# Substitutions in an antibody Fv designed against a Lachnospiraceae ESAT-6-like protein

Target, the ESAT-6-like protein: MAERMANNLESFNGDIDEYRVHLQQLTDHFNEMITHMSELNSMWEGEAHNDFLSTFEVDKSKTFAMLDDFKKVLSELEFAHTEYSQCENNISNMIEEMSV

Starting Fv: VH: QVQLVQSGAEVKKPGSSVKVSCKSSGGSFKNLGISWVRQAPGQGLDWMGGIFPVFDSTAYAQKFQGRVTISADIFSNTAYMELNSLTSEDTAVYFCAREKMIDLDVIMDVWGQGTTVTVSS VL: QSALTQPPAVSGTPGQRVTISCSGSDSDVSYLDINWYQQFPGTAPKLLIYSNNKRHSVVPDRFSGSKSGTSASLAISGLQSEDEAEYYCAAFDGRYEVHVFGGGTQLTVL

Backbone model:
């Protein structure tokens, strides 16, 4: 029972770490996209592109909002892991106190 | 190595407007935004707004909404902040700062030297 | 109006460890990563810490940041007279693409 609970917490922490890595990769790809768009725009000038830039600006803003939502989910997962770990420690301490 | 050089100090009358420039040297705006932050004498930092020049995308703090206009010219690597309807409470040092996206965050890693704007009659 | 709260002043003596707190009062801001800026009188702010606990380049390792739940902290160990400055916490709110600064903390080295 205790070994299976410890393995579940380790797996949960591993999933959180994987989520964090993917979120970082998503952020890196977004930053690269901004850089590429900056390079294209420096070669490209004209009112004919205003609708394109306007549309892309909306997508950029949606991406910032999405990244914030993912950060909030990450924060909630880290909190849950901390609560489960504290609960496991409390149970372990109660068992130790029962031994005489 | 990026540096931000701002325009010089200005003295303005109440009711007028001011336009402060911020020129990037040693690099371009191409992968970053520009923020404007002011600091009144003896006060804290007050974020006014910013622009992502690539998208002509602006955001403004509610406190300044309707009075401030932020713009950029990517060909001259210069950003501008214009503040209208000045009062004596707008007397402050105005900073520009380069925004950089890192990790899951946006930071201001390079700052201009500041531009003192004095509003007096 | 700042959603990040800092004490207005802290003090310490050389060699001491001091901490400066920063807390979000709004549930929509309290989960954001915290950055720390140092400002000497008459100069522009300088980035010290980003992503809660990562030092910006050339920042001495006696400056450290942390965040636990809704409360962030900047710690300065081995306090030196040149650490006397104003310190600001800040966050980026991606929902509105705005930055928020704390009210600032004046550190005095006695």
């Amino acid at each position: 029972m205790a070994e299976r609970m410890a393995n579940n917490l380790e797996s949960f922490n591993g999933d959180i770490d994987e989520y964090r890595v993917h979120l970082q990769q998503l952020t890196d790809h977004f930053n690269e996209m901004i850089t590429h768009m900056s390079e294209l725009n420096s070669m490209w000038e004209g009112e004919a592109h205003n609708d394109f830039l306007s549309t892309f600006e909306v997508d950029k803003s949606k991406t910032f909002a999405m990244l914030d939502d993912f950060k909030k989910v990450l924060s909630e997962l880290e909190f849950a892991h901390t609560e489960y770990s504290q609960c496991e420690n409390n149970i372990s301490n109660m068992i130790e106190e029962m031994s005489v | 190595q990026v540096q931000l050089v701002q325009s010089g100090a200005e003295v303005k009358k109440p009711g007028s407007s001011v336009k402060v420039s911020c020129k990037s040297s040693g690099g371009s705006f191409k992968n970053l935004g520009i923020s404007w932050v002011r600091q009144a004498p003896g006060q804290g930092l007050d974020w006014m707004g910013g622009i992502f020049p690539v998208f002509d995308s602006t955001a403004y703090a509610q406190k300044f909404q309707g009075r401030v206009t932020i713009s950029a010219d990517i060909f001259s690597n210069t950003a501008y902040m214009e503040l209208n309807s000045l009062t004596s409470e707008d007397t402050a040092v105005y900073f520009c700062a380069r925004e950089k996206m890192i990790d899951l965050d946006v930071i201001m890693d390079v700052w201009g030297q500041g531009t003192t704007v004095t509003v007096s009659s | 109006q700042s959603a990040l709260t800092q004490p207005p002043a802290v003090s310490g003596t050389p060699g001491q460890r001091v901490t400066i707190s920063c807390s979000g009062s709004d549930s929509d801001v309290s989960y954001l990563d915290i950055n720390w800026y140092q400002q000497f009188p008459g100069t522009a702010p300088k980035l010290l810490i980003y992503s809660n606990n990562k030092r910006h380049s050339v920042v001495p390792d006696r400056f450290s940041g942390s965040k636990s739940g809704t409360s962030a902290s900047l710690a300065i160990s081995g306090l030196q007279s040149e650490d006397e400055a104003e310190y600001y916490c800040a966050a980026f709110d991606g929902r509105y693409e705005v930055h928020v600064f704390g009210g600032g903390t004046q550190l005095t080295v006695l």

The site lay along the target's helices and combined hydrophobic side chains, including F30, M37, F56 and F64, with charged ones such as E57, K60, D68 and K71. In the starting design, CDR-H2 contacted target residues from I34 to N41 and from F56 to K60, while CDR-H3 reached target L23, T27, F30, N31, F64 and K71. The light chain faced the stretch from target E57 to K72.

Every structure and binding effect described here was predicted by computation rather than measured. Residues are numbered sequentially along each chain. Each mutant was built on, and compared with, the best design so far.

## Heavy K30N

Heavy K30, in CDR-H1, only grazed target S38. Its replacement by asparagine was predicted to stabilize the complex and was carried forward. Heavy N30 made similarly faint contact with target S38 and S42, so the contacts did not explain the gain.

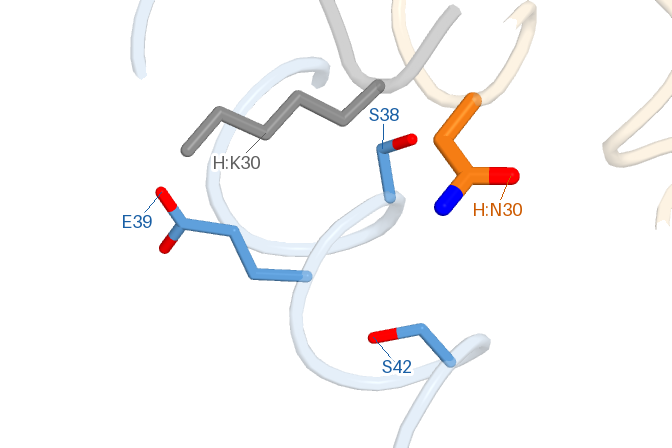
Heavy K30N beside target S38, E39 and S42, with the old side chain gray, the new one orange and target residues blue. Here and below, any dashes link polar atoms that lie close in one sampled model; the text follows the consensus of the predictions, so the two can differ.

## Heavy S57W + heavy D103Y

Heavy S57, in CDR-H2, hydrogen-bonded to target E57 and K60, while heavy D103, in CDR-H3, brushed target Q24 and T27. Together the substitutions were predicted to stabilize the complex, and both were kept.

Heavy W57 lay against target F56, E57 and K60, and heavy Y103 against target Q24. Heavy F55 gained packing with target S38 and N41, although light D28 lost a salt bridge to target K72. Aromatic rings can cover the aliphatic stems of long polar side chains, which may have outweighed the lost polar bonds.

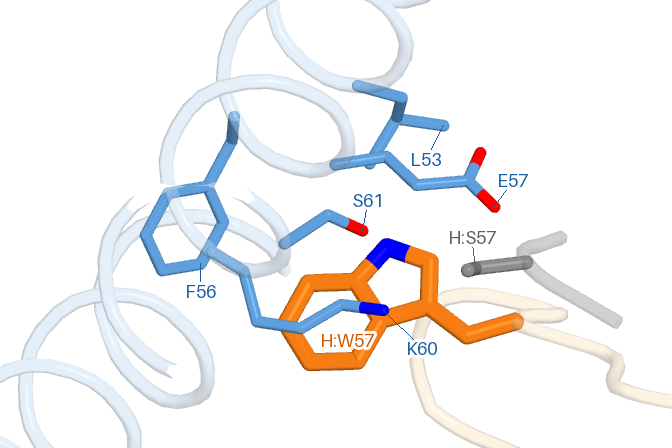
Heavy S57W with target L53, F56, E57, K60 and S61.

## Heavy W57S + heavy Y103A + light E97Q

Heavy W57 covered target F56, E57 and K60, and heavy Y103 met target Q24. Light E97, in CDR-L3, formed a salt bridge with target K60, hydrogen-bonded to target S61 and touched target F64. This mutant was predicted to destabilize the complex greatly and was discarded.

The Fv could not be placed reliably on the target. Removing two rings and a paired charge at once plausibly cost too much, but their shares could not be separated.

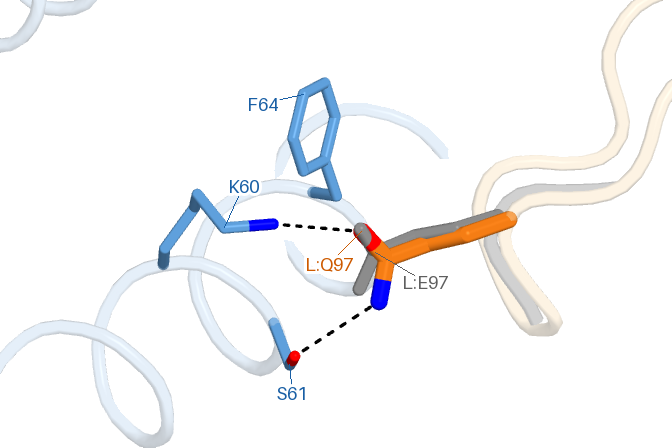
Light E97Q with target K60, S61 and F64.

## Heavy W57S + heavy Y103G + heavy M108I

Heavy W57 and Y103 rested on the target F56 patch and target Q24, respectively; heavy M108 had no persistent target contact. The combination was predicted to destabilize the complex and was not kept.

Heavy S57 hydrogen-bonded to target E57, and heavy G103 made a backbone hydrogen bond to target N31. These bonds apparently did not make up for the aromatic packing, although glycine's flexibility or heavy M108I could also have contributed.

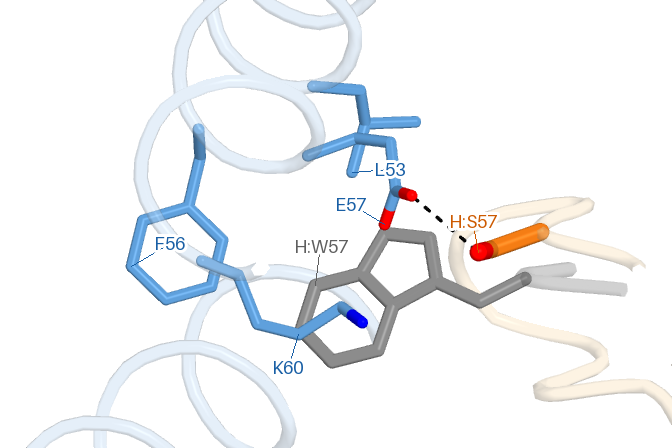
Heavy W57S with target L53, F56, E57 and K60.

## Heavy V54N + light L32Y

Heavy V54, in CDR-H2, packed against target S38, and light L32, in CDR-L1, skimmed target D68. The prediction was a destabilized complex, leaving the best design so far unchanged.

Heavy N54 hydrogen-bonded to target S38 and made a backbone hydrogen bond to target N41, whereas light Y32 found no lasting partner. Heavy M101 lost its packing with target F30, and light F92 with target F64. Those hydrophobic losses may have outweighed the new bonds.

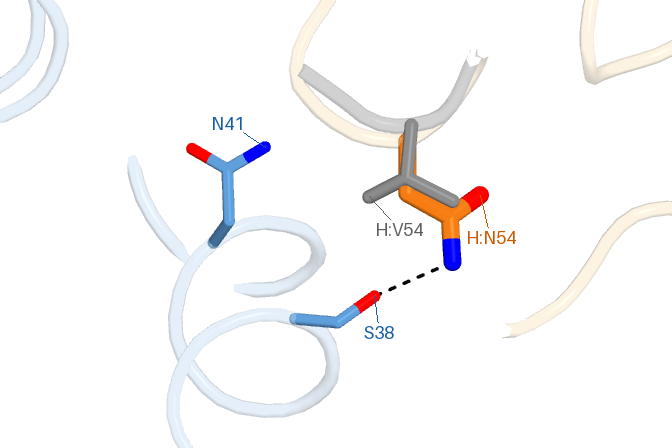
Heavy V54N with target S38 and N41.

## Heavy N31I + light R95V

Heavy N31, in CDR-H1, hydrogen-bonded to target T35 and S38; light R95, in CDR-L3, formed a salt bridge with target D68. The pair was predicted to destabilize the complex and was dropped.

Heavy I31 retained only packing against target T35, and light V95 only a backbone hydrogen bond to target D68. Light D33 also lost its salt bridge with target K71. Nonpolar side chains probably suited these polar partners poorly, though neither substitution was tested alone.

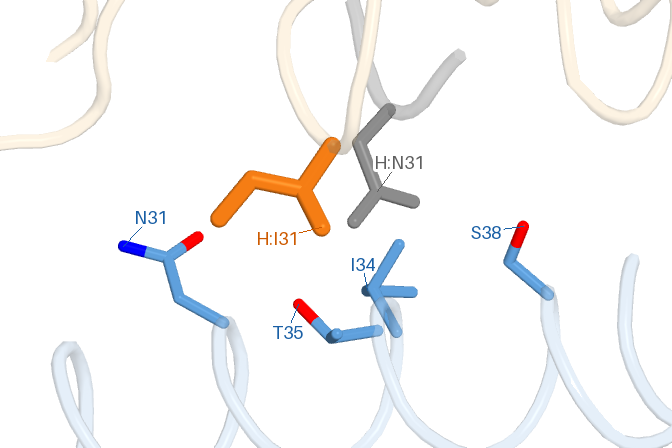
Heavy N31I with target N31, I34, T35 and S38.

## Light L32Y

Light L32, in marginal contact with target D68, was next changed alone. Tyrosine was predicted to destabilize the complex, so leucine stayed.

Light Y32 scarcely reached target K71. Despite some new contacts elsewhere, heavy F52 lost packing with target I34, heavy M101 with target F30, and light Y31 its hydrogen bond to target D68. The larger ring may have shifted the interface, which could also account for the result of heavy V54N + light L32Y.

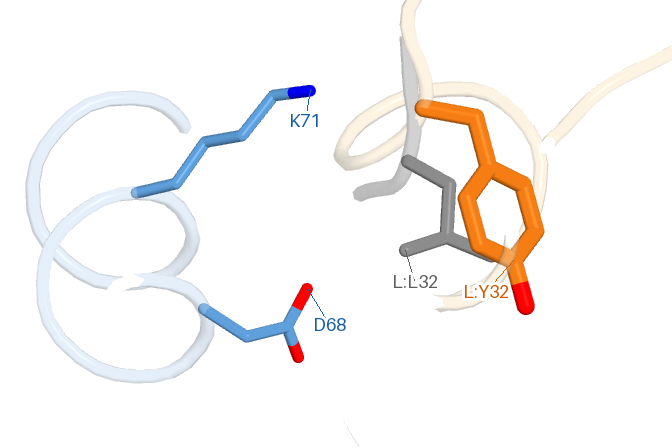
Light L32Y with target D68 and K71.

## Heavy N30S + heavy V54N + heavy L104I

Heavy N30 had no consistent target contact, and heavy V54 touched target S38. Heavy L104, in CDR-H3, packed against target L23, T27, L67 and K71, with a backbone hydrogen bond to the last. This mutant was predicted to stabilize the complex and became the best design so far.

Heavy S30 remained unengaged, while heavy N54 again bonded to target S38 and N41. Heavy I104 kept the backbone bond and sat against target L23, Q24 and K71. A better polar match at heavy 54 or the fit of the β-branched isoleucine may have helped, but no single substitution could be credited.

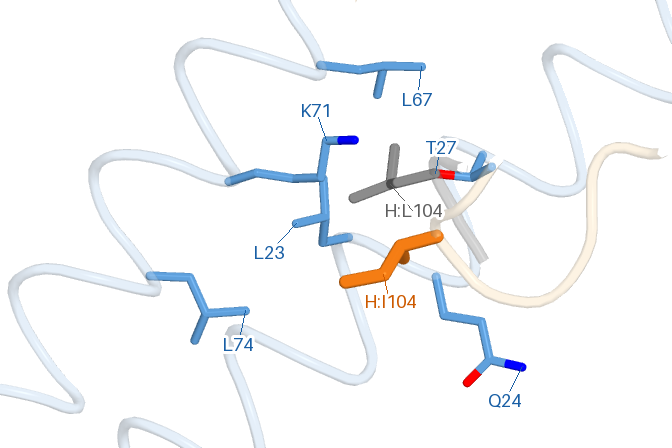
Heavy L104I with target L23, Q24, T27, L67, K71 and L74.

## Heavy N31I + heavy F55M

Heavy N31 touched target I34 and hydrogen-bonded to target T35. Heavy F55, in CDR-H2, nestled among target M37, S38, L53 and F56. Changing both was predicted to destabilize the complex, and neither change was retained.

Heavy I31 only grazed target S38. Heavy M55 contacted target M37, S38, N41 and F56 but missed target L53. Both mutants carrying heavy N31I lost the bond to target T35, suggesting that it mattered; exchanging a rigid ring for flexible methionine may have added to the cost.

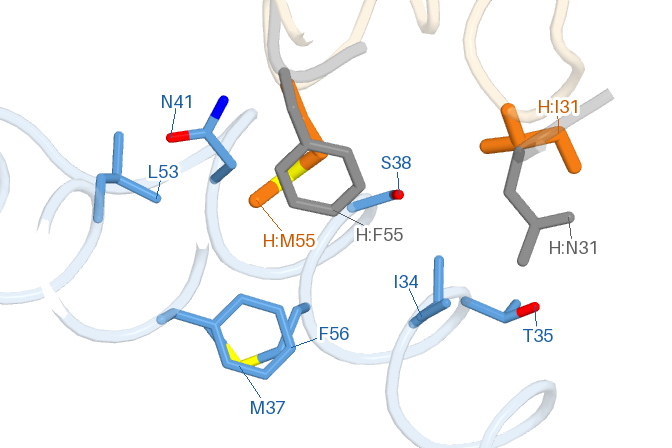
Heavy N31I + heavy F55M with target I34, T35, M37, S38, N41, L53 and F56.

## Light F92Y

Light F92, in CDR-L3, packed against target F64. Adding a hydroxyl was predicted to destabilize the complex severely, and phenylalanine was retained.

Light Y92 no longer held any steady contact with the target. Heavy M101 also lost packing with target F30, and heavy I104 its backbone bond to target K71. The position probably had no room or polar partner for the hydroxyl, and the disturbance appeared to spread to CDR-H3.

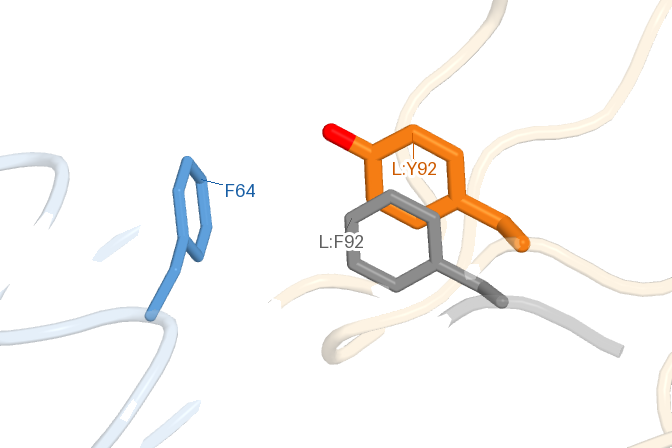
Light F92Y with target F64.

## Heavy F52Y

Heavy F52, in CDR-H2, also rested on target F64. With tyrosine here, predicted stability was essentially unchanged, and the substitution was not adopted. Heavy Y52 touched target F64 only lightly, suggesting that this contact mattered less than that of light F92.

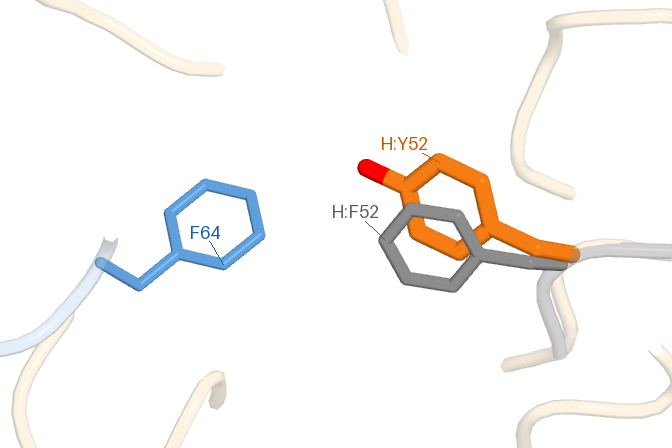
Heavy F52Y with target F64.

## Heavy N54Q + light L32Y + light D93N

Heavy N54 bonded to target S38 and N41. Light L32 brushed target D68, and light D93, in CDR-L3, placed a like charge near that same aspartate. The three substitutions were predicted to destabilize the complex and were set aside.

Heavy Q54 kept the backbone bond to target N41 but merely packed against target S38. Light Y32 now lay on target D68, while light Y31 lost its contacts there. Light N93 removed the like-charge pairing, but any benefit may have been masked by the lost hydrogen bonds and by light L32Y, already unfavorable alone.

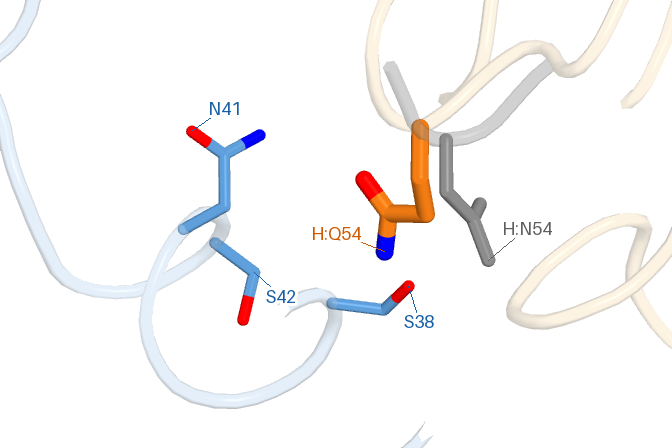
Heavy N54Q with target S38, N41 and S42.

## Heavy F55A + heavy W57K + light G94W

Heavy F55 and W57 together covered target M37, S38, L53, F56, E57 and K60. Light G94, in CDR-L3, made a backbone hydrogen bond to target D68. A large destabilization was predicted, and the mutant was rejected.

No dependable binding arrangement emerged. Possible causes included the loss of both rings around target F56, a new positive charge near target K60, and crowding where glycine had been.

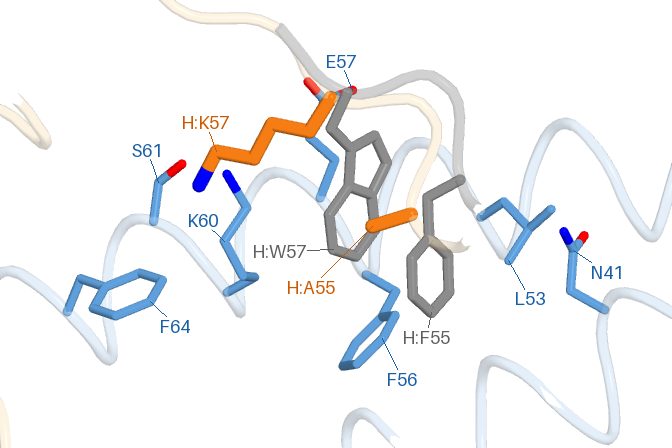
Heavy F55A + heavy W57K, overlaid on the earlier design's pose, with target N41, L53, F56, E57, K60, S61 and F64.

## Light D33Q

Light D33, in CDR-L1, had initially formed a salt bridge with target K71 but by now lacked a stable target contact. Glutamine was predicted to stabilize the complex and was carried forward.

Light Q33 packed against target K71, although light Y31 lost its hydrogen bond to target D68. The longer, neutral side chain may have reached the lysine more readily without the cost of burying an unpaired charge.

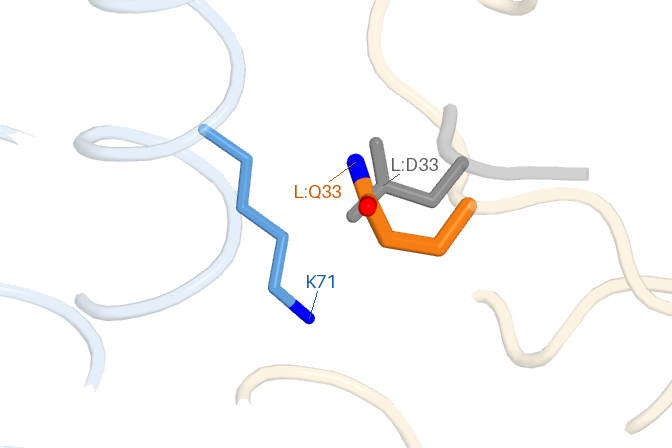
Light D33Q with target K71.

## Heavy N31Y + light S30I + light G94F

Heavy N31 hydrogen-bonded to target N31 and T35 and touched target I34. Light S30 and G94 made backbone hydrogen bonds to target S75 and D68, respectively. These substitutions were predicted to destabilize the complex strongly, and none was kept.

The mutant's placement was too uncertain to assign contacts. Three bulkier side chains may have prevented the close approach that those bonds required.

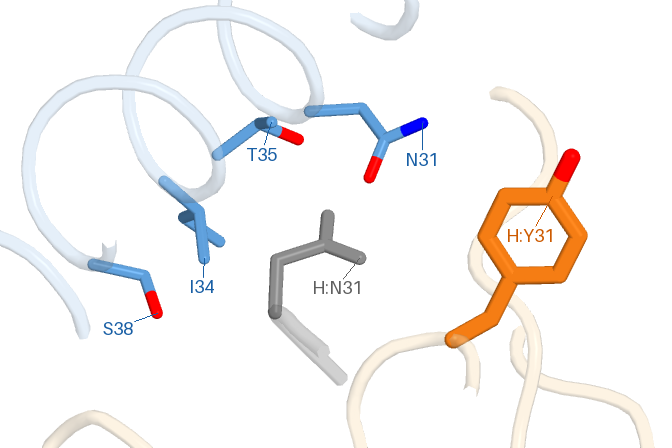
Heavy N31Y, overlaid on the earlier design's pose, with target N31, I34, T35 and S38.

## Heavy F52Y in the light Q33 background

Heavy F52 still packed against target F64. Tyrosine was predicted to leave stability about the same, so phenylalanine remained. Heavy Y52 skimmed target K60 and F64. Heavy F55 gained packing with target I34 while light Q33 lost it with target K71, changes that may have offset each other.

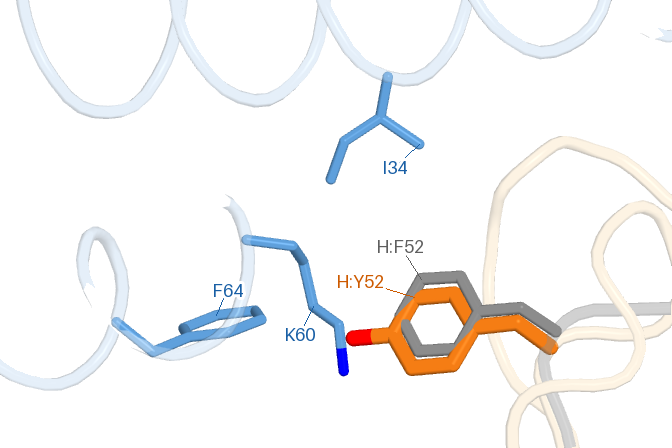
Heavy F52Y with target I34, K60 and F64.

## The resulting design

Best design overall: VH: QVQLVQSGAEVKKPGSSVKVSCKSSGGSFSNLGISWVRQAPGQGLDWMGGIFPNFDWTAYAQKFQGRVTISADIFSNTAYMELNSLTSEDTAVYFCAREKMIYIDVIMDVWGQGTTVTVSS VL: QSALTQPPAVSGTPGQRVTISCSGSDSDVSYLQINWYQQFPGTAPKLLIYSNNKRHSVVPDRFSGSKSGTSASLAISGLQSEDEAEYYCAAFDGRYEVHVFGGGTQLTVL

It carried heavy K30S + V54N + S57W + D103Y + L104I and light D33Q. Together these were predicted to stabilize the complex greatly relative to the start, with moderate confidence in the modelled interface.

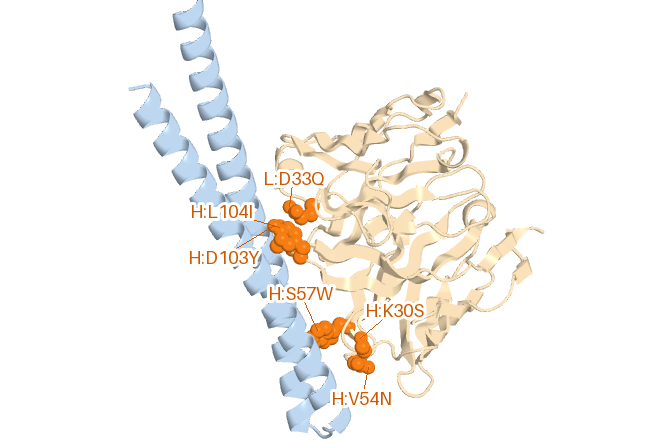
The final complex, with the target pale blue, the Fv pale orange and side chains that differ from the start as orange spheres.

## What the predictions favored against this target

The predictions favored aromatic cover of the target's hydrophobic surface: heavy F55 and W57 around target F56, and light F92 on target F64. Heavy M101 spanned target F30 and F64, while heavy Y103 and I104 extended the packing toward target L23, Q24 and K71.

Around this core, the favored designs had short amides at heavy 31 and 54 bonding to target T35 and S38, acidic light E97 paired with target K60, and neutral light Q33 against target K71. Light G94 and R95 held target D68 through backbone hydrogen bonds.

The clearest substitutions to avoid were tyrosine at light 92 and light 32, although heavy 52 tolerated it. On evidence from combined substitutions only, the predictions also disfavored removing the rings at heavy 55, 57 and 103, neutralizing light E97, placing large or nonpolar side chains at heavy 31, and adding bulk at light G94.